The target was SecB, a bacterial chaperone that keeps proteins unfolded for export. Its site consisted mostly of β-strands, where hydrophobic side chains lay among polar and charged ones, with loops at the margins.

Target sequence: MNKIKQGAFQISSIEIKKFNFEQNPEIKEGDIDKFEFSRTIGAIAQKKDNKEKDKFLVQLDLNIKANNNNKKNIYNISTSIVSLIEFEVKDEQNEFLLNNAVAIMFSYLRPMIAQITMLSGFPPYHLQPVSFEEFKVKIINEK

Starting nanobody sequence: QVQLVESGGGLVQPGRSLRLSCAASGYFGDIMYAAWYRQAPGKQRELVASILIDGSTYYADSVKGRFTISRDNGKNTVYLQMNSLKPEDTAVYYCNVFSDGYWGQGTQVTVSS

The predicted pose of the binder on its target:
Amino acid sequence: MNKIKQGAFQISSIEIKKFNFEQNPEIKEGDIDKFEFSRTIGAIAQKKDNKEKDKFLVQLDLNIKANNNNKKNIYNISTSIVSLIEFEVKDEQNEFLLNNAVAIMFSYLRPMIAQITMLSGFPPYHLQPVSFEEFKVKIINEK
Amino acid sequence: QVQLVESGGGLVQPGRSLRLSCAASGYFGDIMYAAWYRQAPGKQRELVASILIDGSTYYADSVKGRFTISRDNGKNTVYLQMNSLKPEDTAVYYCNVFSDGYWGQGTQVTVSS
């Protein structure tokens, strides 16, 4: 048994389609204290081909809202990252492996968010671990 | 905590039009993905239309050319324009603005002569 197994798919492209960071223009020095974070995360896939290969265009959306203890919004982050995921062998089970692709796509966002928050004069925000084990990626053009 | 409220449904005659709206309260940032689903009595929920970050759209074959999905990030709202309605379009319609399992109560569309 191999120690390292090559993945069932390859990422043939990865593009950040949106990365928006906005600070509240009315924040004051006293507003920067403990933060409460909210986030939403979702992923969808468009199946591109039903021939020799399985190809999926996968979009991962992530939004983050930082509020202080007084519920004042301090900053918001909106991101969307899109990848073309290709499976070498056509298999009806391939769509259940897209959560693994989403986990990889999520990993590109983690350091970027930490860096932009830190360079913006805030404590770096480290994305909390997300279990993609039960994460479902909806296929939007297959019924 | 995102709450989805669909509206704009009703009883209409075949061939008429309806415009559905979906307000996504508690959702923050731009709507980057949006979809409409429908569920007829005794049937499973099916995807009707979706729109992606780049503006590309998908439509079920049964509604292609008649329905148009759109979004207005200034109003945090998603729309479904339904033209040339048919009795088989009768269903409860649900919106979704991200891929997890949050659903509103839906809005009933009934197409009957």
């Amino acid at each position: 048994m191999n120690k390292i197994k090559q993945g069932a798919f390859q990422i043939s492209s990865i593009e950040i389609k949106k990365f928006n960071f906005e600070q509240n223009p009315e924040i004051k020095e006293g507003d920067i204290d403990k933060f409460e974070f909210s986030r939403t995360i979702g992923a969808i896939a468009q199946k591109k081909d039903n021939k020799e290969k399985d190809k999926f265009l996968v979009q991962l959306d992530l939004n983050i809202k930082a509020n202080n203890n007084n519920k004042k919004n301090i900053y918001n982050i909106s991101t969307s990252i899109v990848s073309l995921i290709e499976f070498e062998v056509k298999d009806e089970q391939n769509e259940f492996l897209l959560n693994n692709a989403v986990a990889i796509m999520f990993s590109y966002l983690r350091p970027m968010i930490a860096q932009i928050t830190m360079l913006s004069g805030f404590p770096p925000y480290h994305l909390q671990p997300v279990s993609f084990e039960e994460f479902k990626v909806k296929i939007i053009n297959e019924k | 905590q995102v709450q989805l409220v669909e509206s704009g449904g009703g009883l209409v005659q075949p061939g008429r039009s309806l415009r559905l709206s979906c307000a996504a309260s508690g959702y923050f940032g731009d709507i980057m993905y949006a979809a409409w689903y429908r569920q007829a009595p005794g049937k499973q929920r099916e995807l009707v239309a979706s729109i992606l970050i780049d503006g590309s759209t998908y439509y079920a074959d049964s509604v292609k050319g008649r329905f148009t999905i759109s979004r207005d990030n200034g109003k945090n709202t998603v729309y479904l324009q339904m033209n040339s309605l048919k009795p088989e379009d009768t269903a409860v319609y649900y919106c979704n603005v991200f891929s997890d399992g949050y659903w509103g109560q839906g809005t009933q569309v009934t197409v009957s002569s």

All structures and binding outcomes described here were computed predictions, not measurements. Residues are numbered sequentially along each chain, not by an antibody scheme.

At the start, the binder's CDR1 placed Phe28 against target Thr40, Asn63 and Lys65, Asp30 in a salt bridge with target Lys18, and Met32 among several strand residues. Binder Tyr33 and Leu52 shared the target's Ile44 and Ile140. Each round applied swaps to the parent sequence, meaning the best design so far.

## Round 1: Tyr33Leu + Leu52Ile + Ile53Leu

The predicted effect of Tyr33Leu + Leu52Ile + Ile53Leu was to reduce binding relative to the parent sequence. Tyr33 and Leu52 had covered the two target isoleucines, while Ile53 in CDR2 had met target Lys17 and Gln59. The variant could not be placed reliably. Keeping these positions hydrophobic was apparently not enough, perhaps because shape also mattered, but no single swap could be blamed. All three were dropped.

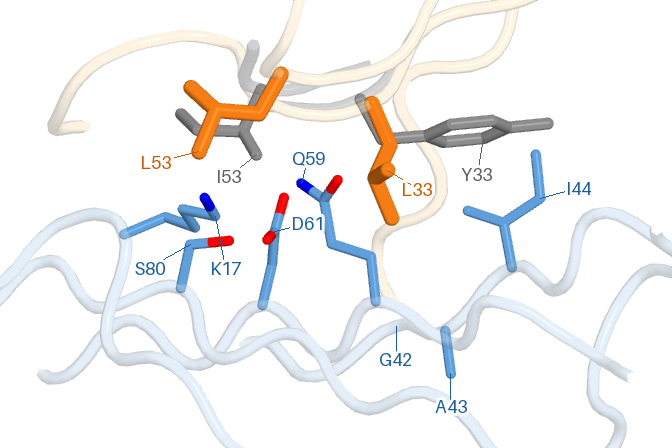
Tyr33Leu and Ile53Leu near target Lys17, Ile44, Gln59 and Asp61, with old side chains gray, new ones orange and target residues blue. Each close-up shows one of several predicted models, with close polar atoms joined by dashes; only those that persist from model to model count as bonds in the text.

## Round 2: Ile53Tyr + Tyr58His + Ser99Trp

Judged against the parent sequence, the modelled hold of Ile53Tyr + Tyr58His + Ser99Trp was looser. Besides Ile53, this replaced Tyr58 in CDR2, which had rested against target Ile140 and Asn141, and Ser99 in CDR3, which had hydrogen-bonded to the backbone of target Ala43. Two much larger side chains may have crowded the strands, though no trustworthy arrangement emerged to show it. The parent stayed.

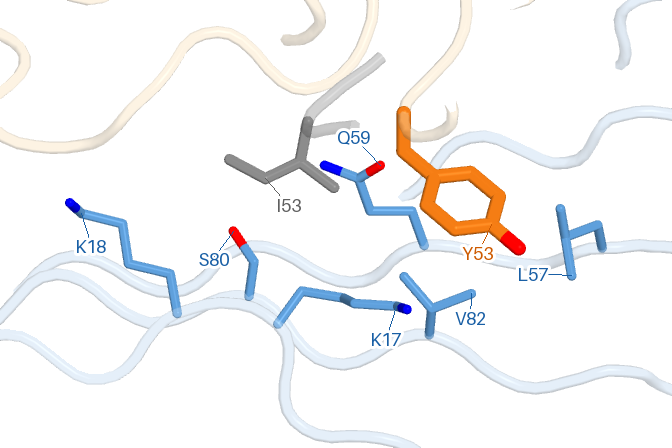
Ile53Tyr with target Lys17, Lys18, Gln59 and Val82.

## Round 3: Tyr58Asp

With Tyr58Asp applied, predicted binding was maintained. The ring's contacts with target Ile140 and Asn141 gave way to an aspartate that only grazed target Glu142. The binder shifted, bringing its Asp54 against target Gln46. The ring thus seemed dispensable, but the swap brought no advantage and was not kept.

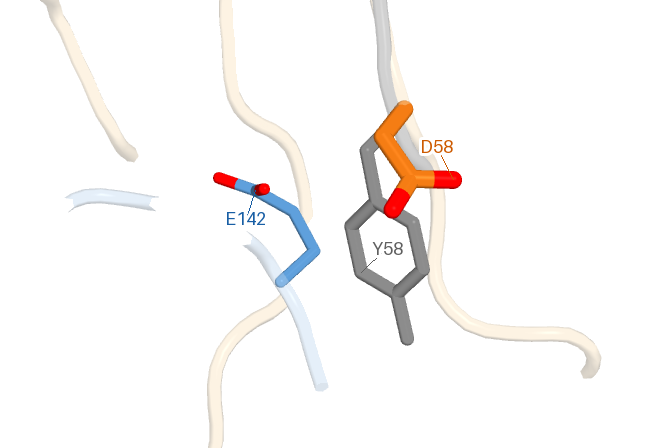
Tyr58Asp beside target Glu142, with the old binder laid onto the new pose.

## Round 4: Leu52Asn

The binder with Leu52Asn was expected to bind about as avidly as the parent sequence. At this CDR2 position, asparagine gave up target Ile44, retained Ile140, reached Gln46 and hydrogen-bonded to Asn141. As the binder moved, its Ile53 met target Val82 and its Ser99 met target Ile44. These gains may have offset the loss of leucine's hydrophobic surface. The parent was retained.

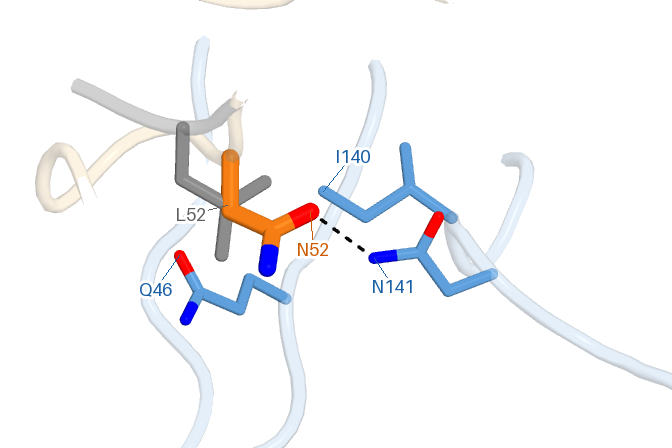
Leu52Asn with target Gln46, Ile140 and Asn141, the old binder overlaid on the new pose.

## Round 5: Tyr27His

On this prediction, Tyr27His made binding stronger. The CDR1 tyrosine had scarcely reached target Thr40, whereas histidine settled against target Lys65. Its smaller polar ring may have fitted this polar stretch of strand more easily. The variant became the parent sequence.

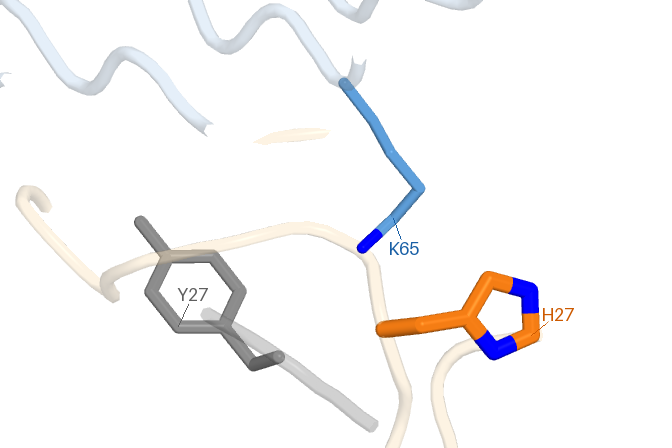
Tyr27His beside target Lys65, with the old binder laid onto the new pose.

## Round 6: Leu52Trp

Carrying Leu52Trp, the modelled complex appeared far less stable than that of the parent sequence. Leucine had lain against target Ile44 and Ile140, and with tryptophan no dependable binding position was found. Since the similarly sized asparagine had been tolerated, excess bulk was a plausible cause. Leucine stayed.

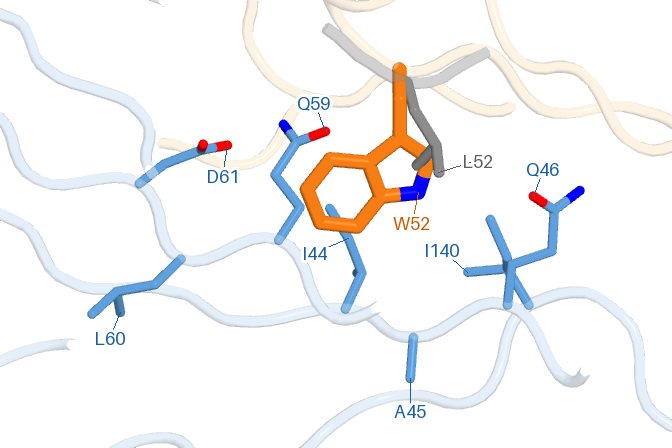
Leu52Trp near target Ile44, Gln46, Gln59 and Ile140, with the variant laid onto the earlier design's pose.

## Round 7: Phe28Thr

What Phe28Thr did to predicted binding was improve it. In the parent sequence, this CDR1 phenylalanine had leaned on target Thr40; threonine instead made a backbone hydrogen bond with target Ser78. Binder Tyr33 gained a backbone hydrogen bond with target Asp61, and binder Phe98 reached target Ala43 and Ile44. In exchange, Tyr33 left target Ile140, and binder Met32 and Thr57 lost backbone hydrogen bonds with target Gln59 and Gln46, respectively.

Threonine is small and favors extended backbones, which may have helped the loop lie along the strands. The swap was carried forward.

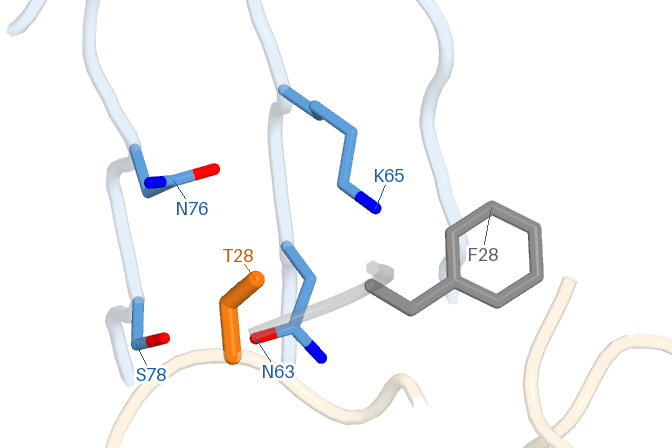
Phe28Thr with target Asn63, Lys65, Asn76 and Ser78, the old binder overlaid on the new pose.

## Round 8: Gly29Phe + Ser99Ala + Gly101Tyr

Against the parent sequence, Gly29Phe + Ser99Ala + Gly101Tyr had a far firmer computed hold. Gly29 in CDR1 had only brushed target Ser78, and the two CDR3 residues had lacked any lasting contact. Now Phe29 lay against target Asn63, Ala99 against Gly42, Ile44 and Lys138, and Tyr101 against Thr40. Binder Asp30 added a hydrogen bond to target Asn20, while binder Phe98 moved from target Ala43 and Ile44 to Thr40 and Leu62.

The rings probably covered surface that glycine could not, and alanine may have suited the tight space over a target glycine. Their separate contributions were unknown, and all three entered the parent sequence.

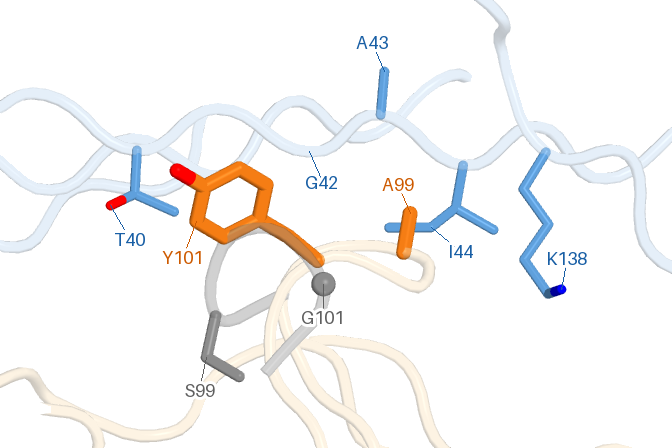
Ser99Ala and Gly101Tyr with target Thr40, Gly42, Ile44 and Lys138, the old binder laid onto the new pose.

## Round 9: Leu52Trp

With Leu52Trp applied to the new parent sequence, predicted binding was greatly reduced. Leucine had by now been touching target Ile44 and Gln59, and tryptophan again left the binder's placement uncertain. The changes in the other loops had seemingly made no room for so large a ring, and the swap was discarded.

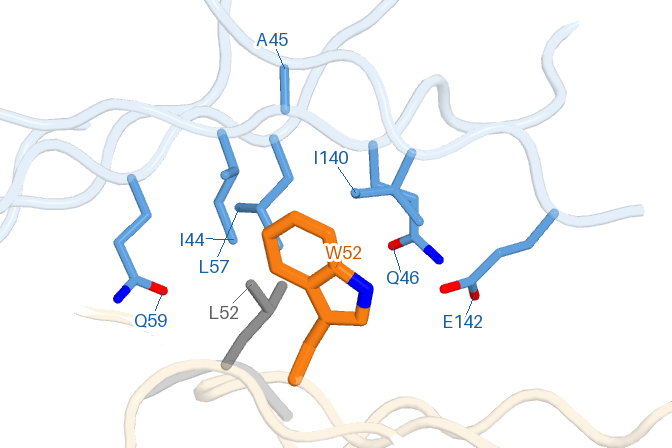
Leu52Trp among target Ile44, Gln46, Leu57, Gln59 and Ile140.

## Round 10: Phe98Tyr

The binder with Phe98Tyr was expected to bind far less avidly than the parent sequence. This CDR3 phenylalanine had nestled among target Thr40, Asp61, Leu62 and Asn63, but tyrosine merely skimmed Thr40 and Asn63. Binder Asp30 lost its hydrogen bonds with target Asn20 and Ser78, and Tyr33 its bond with target Asp61, although binder Phe29 gained target Ile64 and Lys65. A hydroxyl needs space and a polar partner, and this spot may have lacked one or both. Phenylalanine was retained.

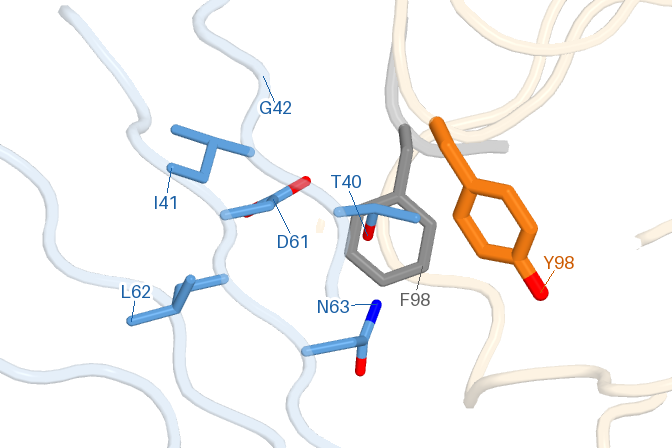
Phe98Tyr with target Thr40, Asp61, Leu62 and Asn63.

## Round 11: Tyr33Met

By this prediction, Tyr33Met made binding much weaker. Tyrosine had contacted target Ile44 and Lys138 and formed a backbone hydrogen bond with Asp61. Methionine met target Ile140 instead, with the binder sitting in a different orientation. A flexible chain apparently could not position CDR1 as the rigid ring had. The parent sequence was unchanged.

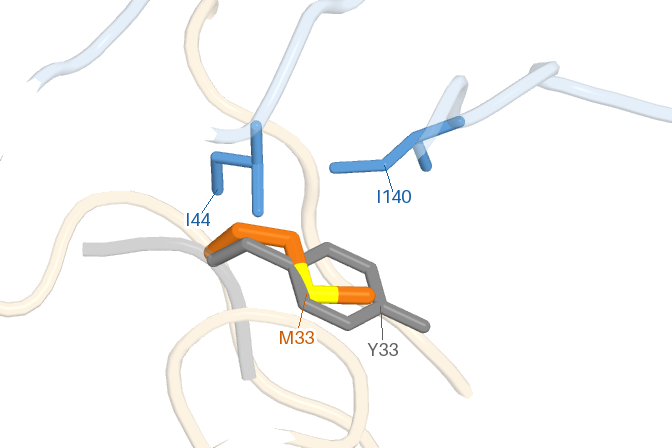
Tyr33Met near target Ile44 and Ile140, with the old binder overlaid on the new pose.

## Round 12: Thr28Val + Leu52Gly + Asp100Asn

Carrying Thr28Val + Leu52Gly + Asp100Asn, the computed complex appeared far less stable than the parent's. Position 28 lost a backbone hydrogen bond, by then with target Asn63. Glycine gave up leucine's contacts with target Ile44 and Gln59, and neutral Asn100 in CDR3 could not keep the salt bridge to target Lys138. The binder shifted, its Met32 and Ile53 finding new contacts while its Asp30 left target Asn20 and Ser78. Any of these losses could have mattered, and none of the swaps was kept.

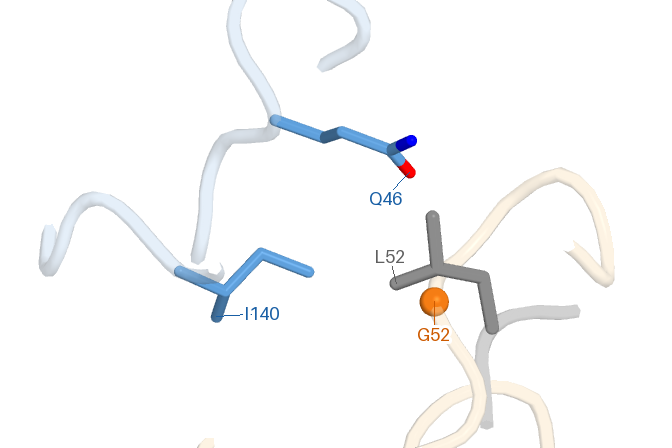
Leu52Gly near target Gln46 and Ile140, with the old binder laid onto the new pose.

## Round 13: His27Tyr + Phe29Gly + Tyr101Ser

The predicted effect of His27Tyr + Phe29Gly + Tyr101Ser was to reduce binding sharply. His27 had touched target Pro25 and made a backbone hydrogen bond with Asn76; tyrosine bonded to target Asn63 instead. Gly29 and Ser101 surrendered the ring contacts with target Asn63 and Thr40. Binder Met32 regained its bond with target Gln59, but Asp30 and Tyr33 lost theirs with target Asn20 and Asp61. This supported the three parent residues as a group without ranking them, and they stayed.

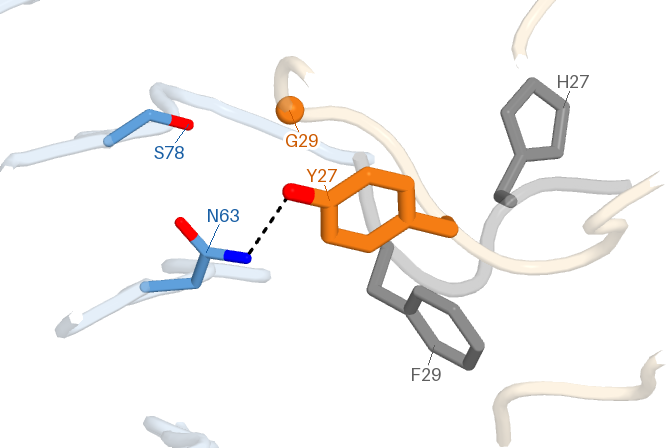
His27Tyr and Phe29Gly with target Asn63 and Ser78, the old binder overlaid on the new pose.

## Round 14: Tyr33Arg + Leu52Ala + Tyr58Phe

Judged against the parent sequence, the modelled hold of Tyr33Arg + Leu52Ala + Tyr58Phe was far looser. Tyr33 and Leu52 had both covered target Ile44, and Tyr58 had touched target Asn141. No credible complex emerged, so new contacts could not explain the result. Uncovering Ile44 or bringing a positive charge near target Lys138 were possible causes. The swaps were dropped.

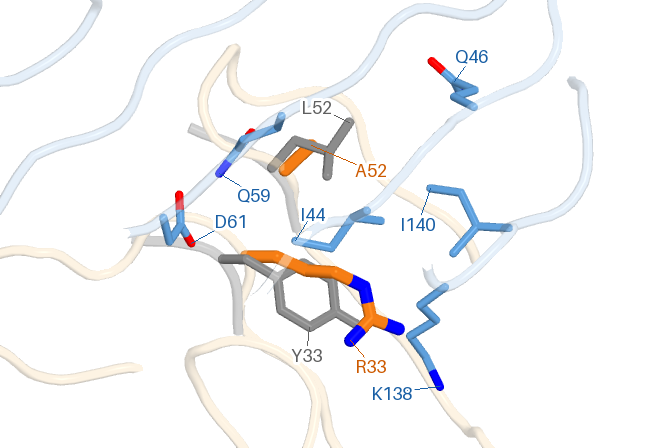
Tyr33Arg and Leu52Ala near target Ile44, Gln59, Asp61 and Lys138, with the variant laid onto the earlier design's pose.

## Round 15: Tyr58Leu

With Tyr58Leu applied, binding was predicted to be maintained. Leucine kept the contact with target Asn141 and added Ile140, while binder Ala99 slipped off target Ile44. Together with the aspartate result, this suggested a permissive position. The parent sequence kept its tyrosine.

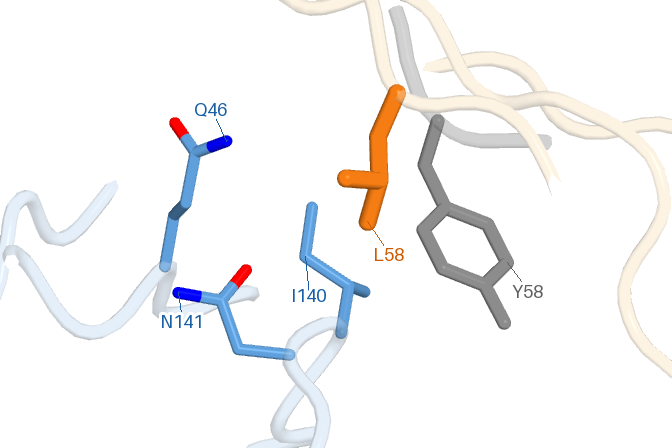
Tyr58Leu with target Gln46, Ile140 and Asn141.

## What the predictions favored

The best design was the one from round 8. It carried Tyr27His + Phe28Thr + Gly29Phe + Ser99Ala + Gly101Tyr and was predicted to bind far better than the start, with a confidently modelled interface.

Final sequence: QVQLVESGGGLVQPGRSLRLSCAASGHTFDIMYAAWYRQAPGKQRELVASILIDGSTYYADSVKGRFTISRDNGKNTVYLQMNSLKPEDTAVYYCNVFADYYWGQGTQVTVSS

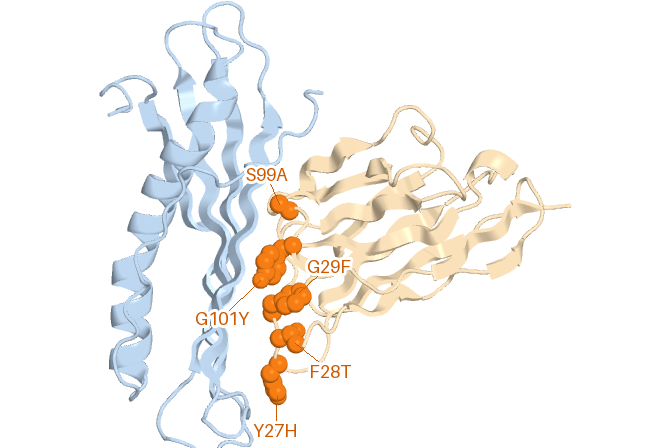
The whole final complex, with the target pale blue, the binder pale orange and the side chains that differ from the start as orange spheres.

The predictions favored a CDR1 tied to the target's strands by backbone hydrogen bonds, with binder His27, Thr28, Asp30 and Tyr33 joining target Asn76, Asn63, Ser78 and Asp61, respectively. Histidine was preferred to tyrosine at 27, compact threonine to phenylalanine at 28, and tyrosine to methionine at 33. Binder Met32 and Ile53 supplied hydrophobic contact around target Lys18 and Ser80, though neither was tested alone.

Over target Thr40 and Asn63, the favored design laid the aromatic rings of Phe29, Phe98, Tyr101 and Tyr102, with small Ala99 over target Gly42. Of these, only Phe98 was probed by a single swap. Acidic binder residues at 30 and 100 paired with target Lys18 and Lys138, although their individual worth was not isolated. Position 52 accepted a medium-sized side chain, leucine or asparagine, and position 58 tolerated varied chemistry.

The predictions argued most clearly against tryptophan at 52, a hydroxyl on the ring at 98 and methionine at 33. They also disfavored combined swaps that stripped the rings from 29 and 101, or that shrank 52 while altering other interface residues.